The binder covers a surface of a cobalamin B12-binding domain protein made mostly of loops, with short stretches of helix around them. Glycines leave backbone exposed here, alongside leucine, isoleucine and proline side chains and several charged groups.

Target sequence: MKTYRILIAKPGLDGHDRGAKVVAHALRDAGFEVIYTGLRQTPEQIVKTAIQEDVDLIGLSILSGAHIELTRKVLELMKKEGIENIPIIVGGIIPPEDVPILLNMGVKKVFGPGTLLSEIIKEVKAILEEGVTKASGS

Starting design, a 93-residue helical minibinder: MFKLNFKEIKEYLERYAKLDVIFAENGKLSEEEEKEYKEVGSYFYEAIMADEEDKKEYKEILKEDDQSDDNEEDRYDAAIYYAFRFYYLEARR

Backbone model:
């Protein structure tokens, strides 16, 4: 049985990390291997870590209002590095009007403020199970 | 703080978001960009401290989130976060 590896990252200047830490702990408790990058990461550092750690999913925690541009930069770098197949989720203070924009860019799921940890775990499991099915071609 | 010019608050939050993108591109801020960050942080911090309701809620959020404003950088980060959180609550109203 595979243990999925999840990268939780905070790109940019955003110093508010309680939510990211709580999500990382909840995912670990649910049986995932979780890597948390810490604060003030560049998209380049995030993608480099994703490659080096061979992660199965990337989660971005963005509380700065730059969620669209930061997510775009991560996605562009993932494409450049050939890892665009890795699913990405975005969480933070995300206005409802920005959710469709992020989804159309290729983000698998967006979590706004107040999302239950149990919902986040459920959606992560669903994304990872879907990816295994599609990758196998069965 | 937020009984004041809501449009100006939005402008300062947008200035911060631009710095966030610059940091993402360069891995650092220039001396001028660091000055801009401090200007945004001090704008919000002063506005928070000038209003007793904002000050009270700001301190509660720091405590609840296990965050600090003991040094200038942490203070500016906390003030900007408070302003961003407040703006989105008001904008949704």
């Amino acid at each position: 049985m595979k243990t999925y590896r999840i990268l939780i990252a905070k790109p940019g200047l955003d110093g508010h990390d309680r939510g990211a830490k709580v999500v990382a702990h909840a995912l670990r408790d649910a049986g995932f291997e979780v890597i948390y990058t810490g604060l003030r990461q560049t998209p380049e550092q995030i993608v480099k870590t994703a490659i080096q750690e061979d992660v199965d999913l990337i989660g971005l925690s963005i509380l700065s209002g730059a969620h669209i541009e930061l997510t775009r930069k991560v996605l562009e770098l993932m494409k450049k590095e050939g890892i665009e197949n890795i699913p990405i989720i975005v969480g933070g203070i995300i206005p409802p009007e920005d959710v469709p924009i992020l989804l159309n860019m290729g983000v698998k799921k967006v979590f706004g403020p107040g999302t239950l940890l149990s919902e986040i775990i459920k959606e992560v499991k669903a994304i990872l199970e879907e990816g295994v099915t599609k990758a196998s071609g069965s | 703080m937020f009984k004041l010019n809501f449009k100006e608050i939005k402008e300062y939050l947008e200035r911060y978001a631009k710095l966030d993108v610059i940091f993402a591109e360069n891995g650092k801020l220039s001396e001028e960009e660091e000055k801009e960050y401090k200007e945004v942080g001090s704008y919000f911090y002063e506005a928070i401290m000038a209003d007793e309701e904002d000050k009270k809620e700001y301190k509660e959020i720091l405590k609840e989130d296990d965050q600090s404003d003991d040094n200038e950088e942490d203070r500016y980060d906390a003030a900007i976060y408070y302003a961003f959180r407040f703006y989105y609550l008001e904008a949704r109203r």

Every structure and outcome here comes from a prediction model, so the effects on binding are plausible estimates rather than measurements. Each trial makes two mutations in the parent sequence, the best design up to that point, and is compared with it. Mutated positions always belong to the binder.

## Trial 1: positions 24 and 81

The mutations are A to V at position 24, in helix 1, and Y to F at position 81, in helix 4. A24 rests against target P43, and Y81 against target H16.

Predicted affinity falls, and the parent sequence stays. V24 reaches target L70 and K73 as well as P43, while F81 still meets H16. More contact is not necessarily better: the branched valine may crowd its site, or the tyrosine hydroxyl may be missed.

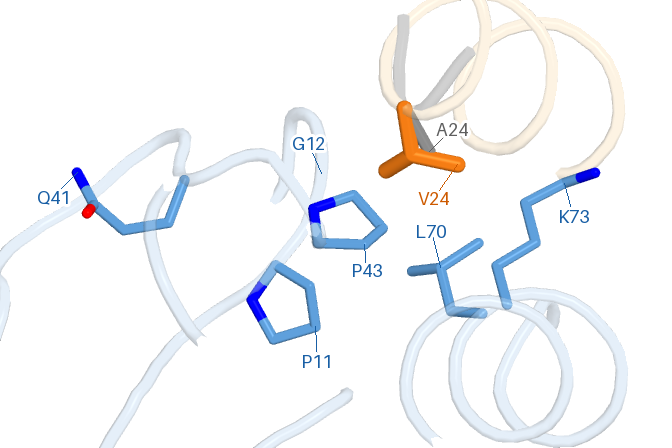
A to V at position 24 near target P43, L70 and K73, with the old side chain gray, the new one orange and target residues blue. Only one of the repeated predictions is pictured each time, with dashes for its possible hydrogen bonds; the text goes by what most predictions agree on, which may be fewer bonds.

## Trial 2: positions 25 and 29

This trial changes E to M at position 25 and L to A at position 29. E25, in helix 1, forms a salt bridge with target K73, and the loop residue L29 touches target L13.

The pair is predicted to weaken binding and is dropped. M25 lies against target P43 and K73 but cannot pair charges, and A29 loses hold of L13. Either loss could be responsible.

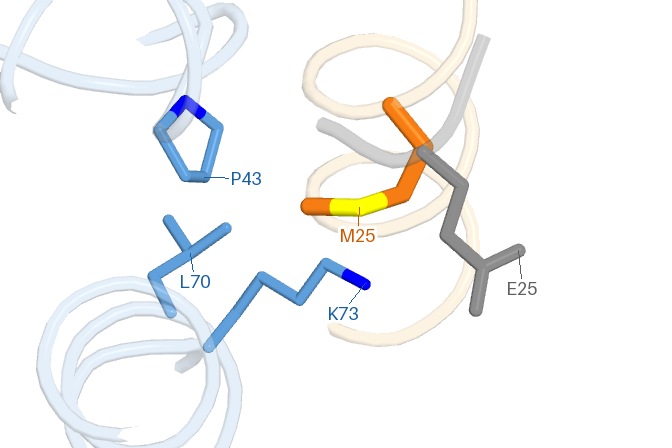
E to M at position 25, with target P43, L70 and K73.

## Trial 3: positions 65 and 73

Next come D to T at position 65, in helix 3, and E to D at position 73, in helix 4. D65 hydrogen bonds to target H16 and touches R18; binder E73 has no lasting target contact.

Computed binding hardly moves, so neither mutation is kept. T65 stays against H16 without the hydrogen bond, which suggests that this bond is dispensable here. D73 also makes no lasting contact.

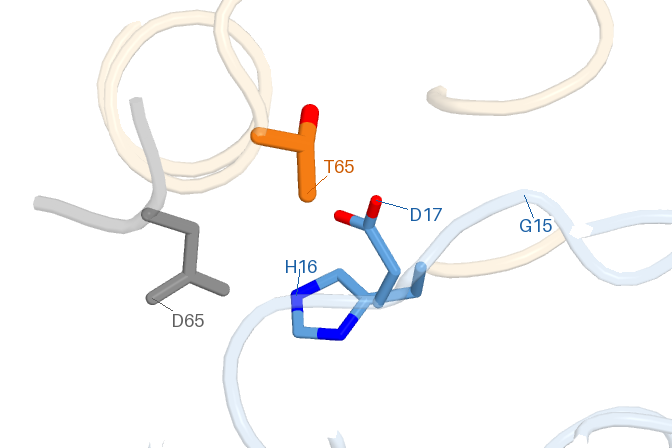
D to T at position 65 beside target G15, H16 and D17, with the old binder overlaid on the new pose.

## Trial 4: positions 20 and 85

The mutations are D to T at position 20 and R to L at position 85. D20, in helix 1, sits against target G12, S64 and A66 and hydrogen bonds to S64 and the L13 backbone. R85, in helix 4, grazes target I93.

Predicted affinity rises, and this becomes the parent sequence. T20 touches S64 without the old hydrogen bonds, L85 only brushes I93, and binder Y16 now bonds to the L13 backbone. Burying a charge is costly, so neutral residues may suit these largely nonpolar surroundings better, though neither mutation can be credited alone.

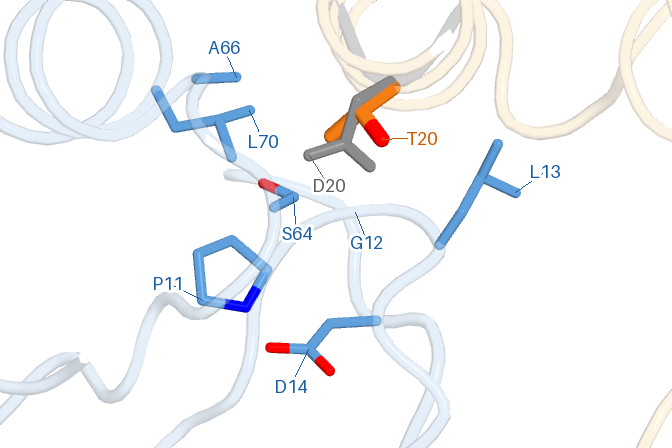
D to T at position 20, with target G12, L13, S64 and A66.

## Trial 5: positions 16 and 84

Here the changes are Y to F at position 16 and F to M at position 84. Y16, in helix 1, contacts target L13 and S64, with that backbone hydrogen bond. F84, in helix 4, lies on target S64 and G65.

Together they are predicted to boost binding, and both carry forward. F16 keeps the ring contacts without the hydrogen bond, while M84 meets target L63 and S64. Flexible methionine may follow this loop more closely than a rigid ring does.

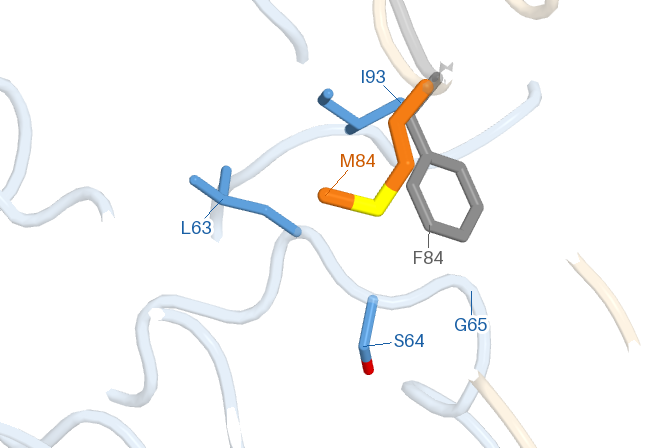
F to M at position 84, with target L63, S64, G65 and I93.

## Trial 6: positions 25 and 66

This trial makes E to D at position 25 and D to G at position 66. E25 leans on target K73 and pairs with its charge; D66, in a loop, has no regular target partner.

Predicted affinity is essentially unchanged, and the parent sequence stands. D25 preserves the salt bridge, so the shorter acid apparently suffices. G66 likewise makes no regular contact.

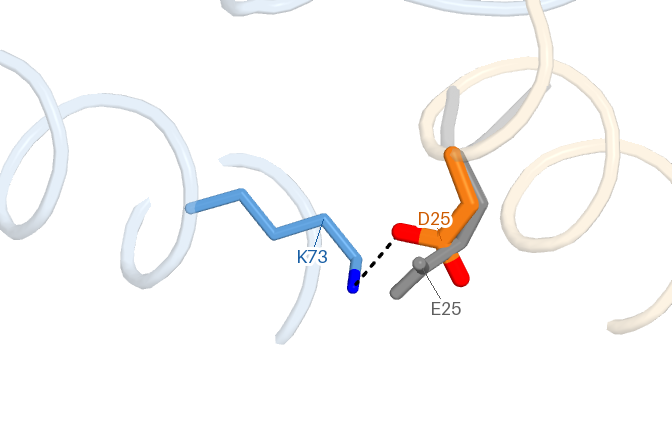
E to D at position 25, beside target K73.

## Trial 7: positions 67 and 81

The mutations are Q to L at position 67 and Y to G at position 81. The loop residue Q67 skims target G15, while Y81 spans target H16, L63 and I93.

Computed binding goes down sharply, and both are discarded. L67 makes no stable contact, and G81 retains only a faint one with H16. Removing the ring probably leaves a gap, and glycine may also destabilize helix 4.

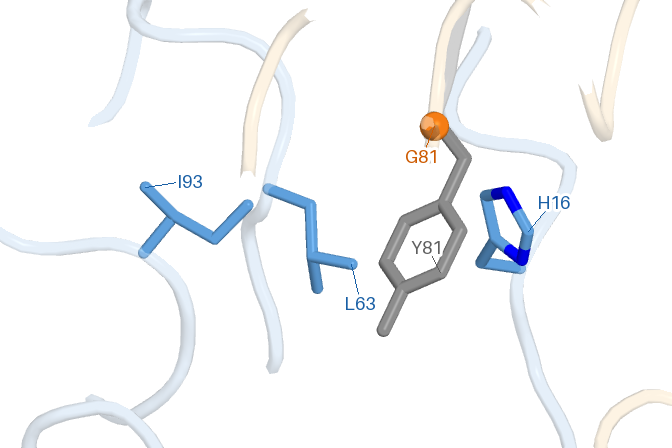
Y to G at position 81, with target H16, L63 and I93.

## Trial 8: positions 25 and 92

E to D at position 25 returns, now with R to Y at position 92. E25 pairs with target K73, and R92, near the end of helix 4, just reaches target P96.

The prediction shows no real change in binding, so the parent sequence remains. D25 holds the salt bridge. Y92 lies along target P95, P96 and E97 and hydrogen bonds to E97, but contacts at the rim may be too exposed to water to add much.

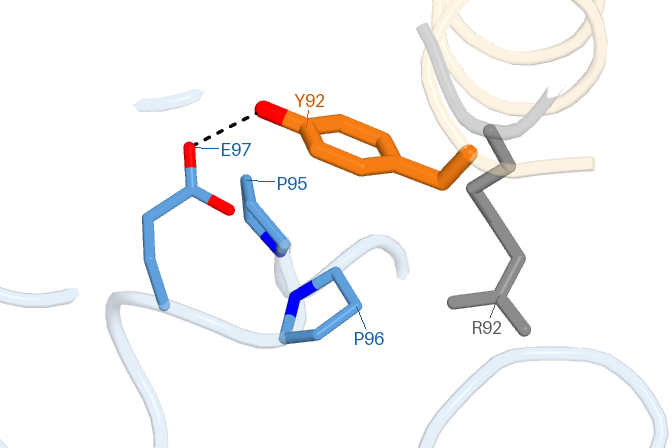
R to Y at position 92, with target P95, P96 and E97.

## Trial 9: positions 16 and 23

Both mutations lie in helix 1: F to W at position 16 and F to I at position 23. F16 contacts target L13 and S64, and F23 covers target G12, L13, R40 and T42.

Predicted affinity falls steeply, and the pair is dropped. W16 hardly reaches S64, and I23 retains only L13. Tryptophan may be too large for its site, while isoleucine lacks the broad face that lets phenylalanine bridge two target loops.

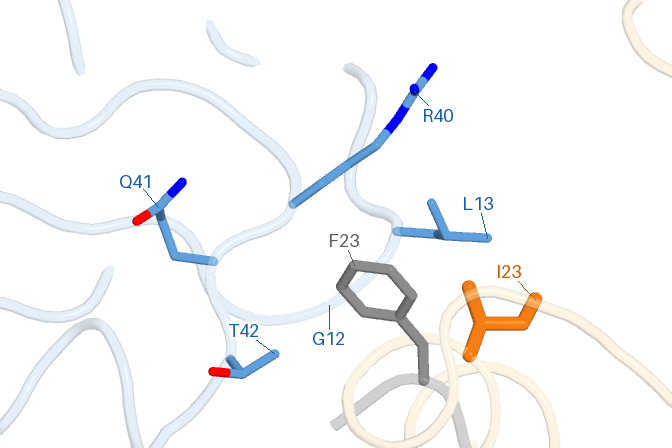
F to I at position 23, with target G12, L13, R40 and T42.

## Trial 10: positions 24 and 84

This trial changes A to E at position 24 and M to Q at position 84. A24 adjoins target P43, and M84 touches target L63 and S64.

The pair is predicted to diminish binding greatly and is not kept. The binder can no longer be placed reliably, so its new contacts are unknown. Plausibly, a long charged residue fits poorly beside the proline, or a polar amide suits L63 less well than methionine does.

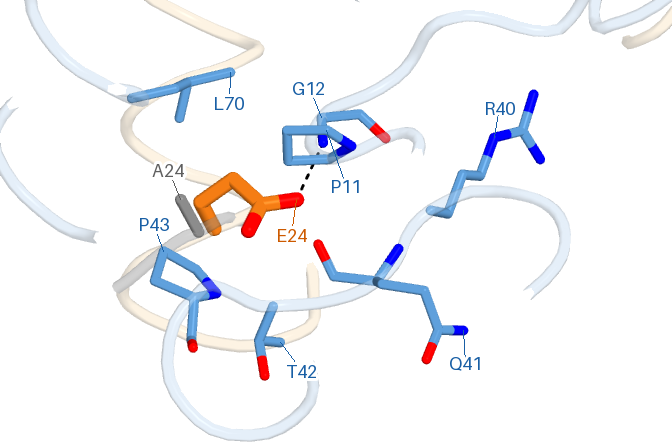
A to E at position 24, with target G12, T42, P43 and L70.

## Trial 11: positions 64 and 88

Next are E to A at position 64 and Y to I at position 88. Binder E64, in helix 3, touches target R18 and hydrogen bonds to it through its own backbone. Y88, in helix 4, contacts target I93 and P113.

Computed binding goes down by a wide margin, leaving the parent sequence in place. A64 only grazes R18, and I88 keeps I93 but loses P113. Aromatic rings sit well against prolines, so the lost tyrosine may matter, as may the lost acid near arginine.

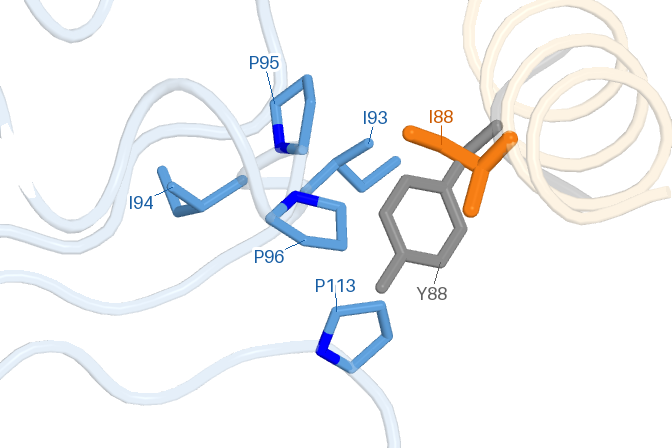
Y to I at position 88, with target I93, P95 and P113.

## Trial 12: positions 17 and 37

The mutations are A to T at position 17, in helix 1, and Y to F at position 37, in helix 2. A17 lightly touches target S64, G65 and A66, and Y37 brushes target R40.

This pair is predicted to strengthen binding and gives the new parent sequence. T17 hydrogen bonds to the S64 backbone and settles against G65 and A66. F37 meets target L13, and binder M84 and L85 now engage target I93. Threonine probably suits the exposed loop backbone, and phenylalanine the greasy leucine.

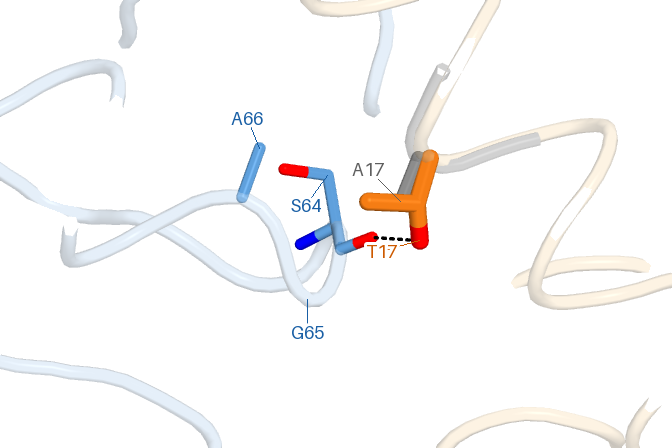
A to T at position 17, with target S64, G65 and A66.

## Trial 13: positions 20 and 29

Here the changes are T to Y at position 20 and L to K at position 29. T20 now nestles among target G12, S64, A66 and L70, while L29 is in slight contact with target L13.

Predicted affinity falls drastically, and neither is retained. No dependable binding arrangement emerges. Tyrosine is probably too bulky for the space around T20, although the added lysine charge could contribute.

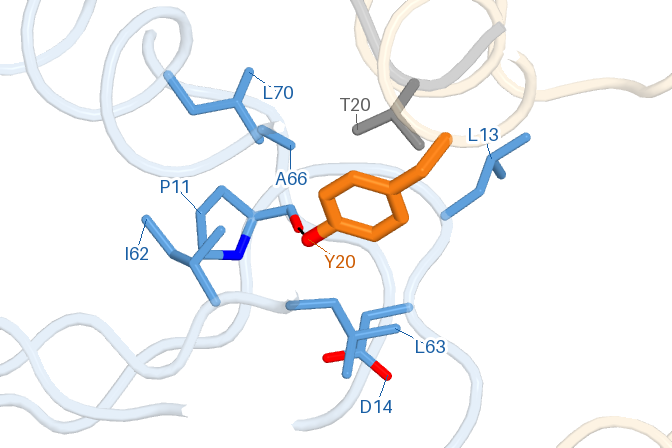
T to Y at position 20, with target L13, L63, A66 and L70.

## Trial 14: positions 25 and 92

E to D at position 25 and R to Y at position 92 are tried on the current parent sequence. E25 pairs with target K73 but also lies near the like-charged target E69. R92 rests on target P96.

Computed binding stays about level, and the parent sequence is unchanged. D25 keeps its salt bridge, and Y92 again contacts target P95, P96 and E97, hydrogen bonding to the last. Binder F37, Y81 and Y88 lose some contact, perhaps offsetting any gain.

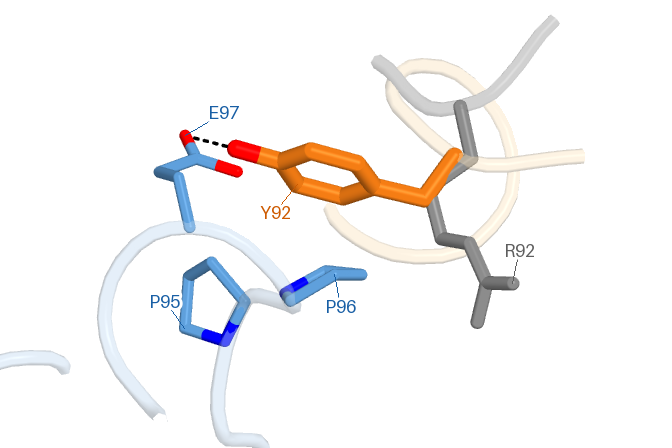
R to Y at position 92, beside target P95, P96 and E97.

## Trial 15: positions 16 and 84

This trial combines F to W at position 16 with M to L at position 84. F16 lies against target L13 and S64, and M84 against target S64 and I93.

The combination is predicted to weaken binding severely and is discarded. W16 adds target D14 to the old contacts, but binder T17 and T20 lose some of theirs, and L84 only skims target L63, S64 and I93. Both tryptophan variants fare badly, suggesting that the larger ring displaces helix 1, though branched leucine may also fit poorly.

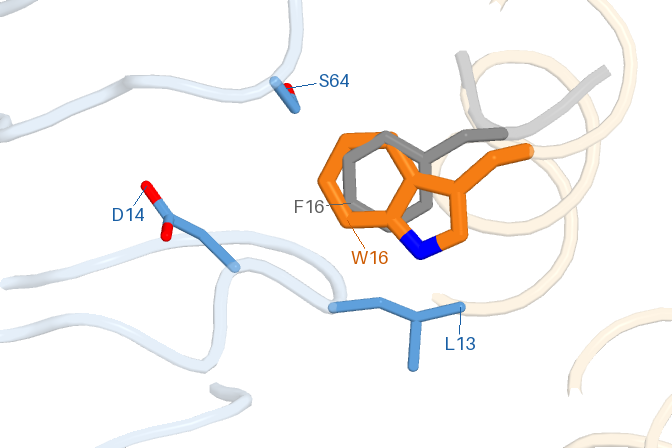
F to W at position 16, with target L13, D14 and S64.

## Trial 16: positions 20 and 25

The mutations are T to Y at position 20 and E to S at position 25. T20 contacts target G12, S64, A66 and L70, and E25 forms the salt bridge with target K73.

Computed binding goes down heavily, so the parent sequence holds. The binder's placement is again too uncertain to describe. Tyrosine is common to this trial and trial 13, making its bulk the likeliest cause, although serine also removes the charge that pairs with K73.

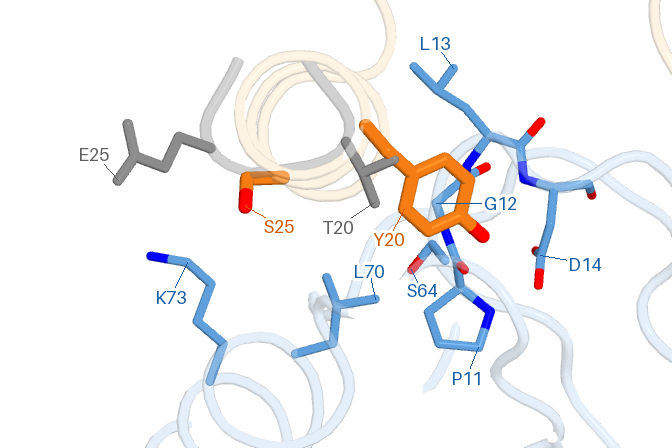
T to Y at position 20 and E to S at position 25, overlaid on the parent's pose with target G12, S64, L70 and K73.

## Trial 17: positions 23 and 37

The changes are F to H at position 23 and F to Y at position 37. F23 covers target G12, L13, R40 and T42, and F37 touches target L13.

Predicted affinity falls, and both are dropped. H23 keeps L13 and R40 but loses G12 and T42, while Y37 leaves L13 and just reaches R40. More polar rings probably cover the leucine and its surroundings less well.

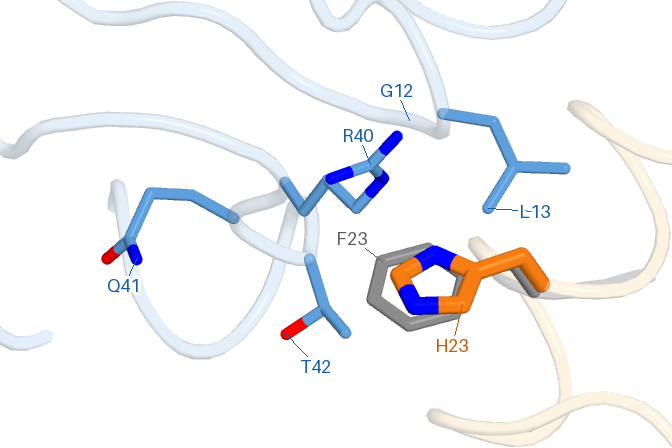
F to H at position 23, with target G12, L13, R40 and T42.

## What the target wants

The best design comes from trial 12 and accumulates F16, T17, T20, F37, M84 and L85. It is predicted to bind far more strongly than the starting design, with a confidently modelled interface.

Final sequence: MFKLNFKEIKEYLERFTKLTVIFAENGKLSEEEEKEFKEVGSYFYEAIMADEEDKKEYKEILKEDDQSDDNEEDRYDAAIYYAMLFYYLEARR

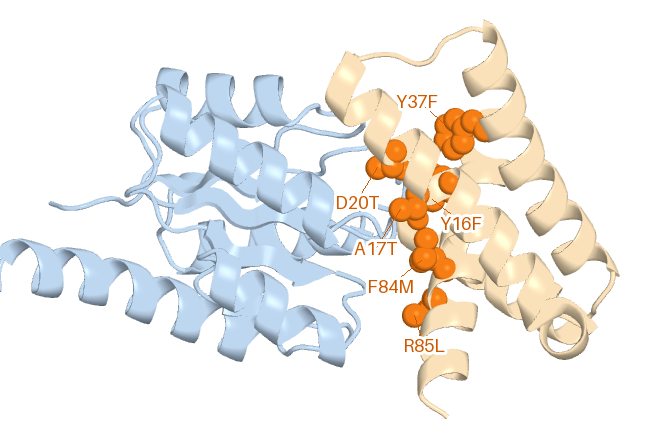
The final complex, with the target pale blue, the binder pale orange and side chains that differ from the start as orange spheres.

Helices 1 and 4 carry most of the interface. Since mutations come in pairs, the preferences at single positions are inferences. Around target L13, the predictions favor phenylalanine at binder positions 16, 23 and 37. Against the target loop from S64 to A66, they favor small, neutral threonines at 17 and 20. Position 24 does best as alanine beside target P43, and either acid at 25 can pair with target K73.

Along helix 4, the predictions favor tyrosine at 81 and 88, flexible methionine at 84 and leucine at 85, together covering target H16, L63, I93 and the nearby prolines. Binder E73 and D77 form salt bridges with target R40 in the final model, though their value is not established. Positions 65, 66 and 92 appear tolerant of the changes tried.

The predictions argue against tryptophan at 16, a bulky ring at 20, larger residues at 24, and loss of the aromatic rings at 23, 81 and 88. Overall, they favor side chains that match the space along the target's loops over those that simply reach more residues.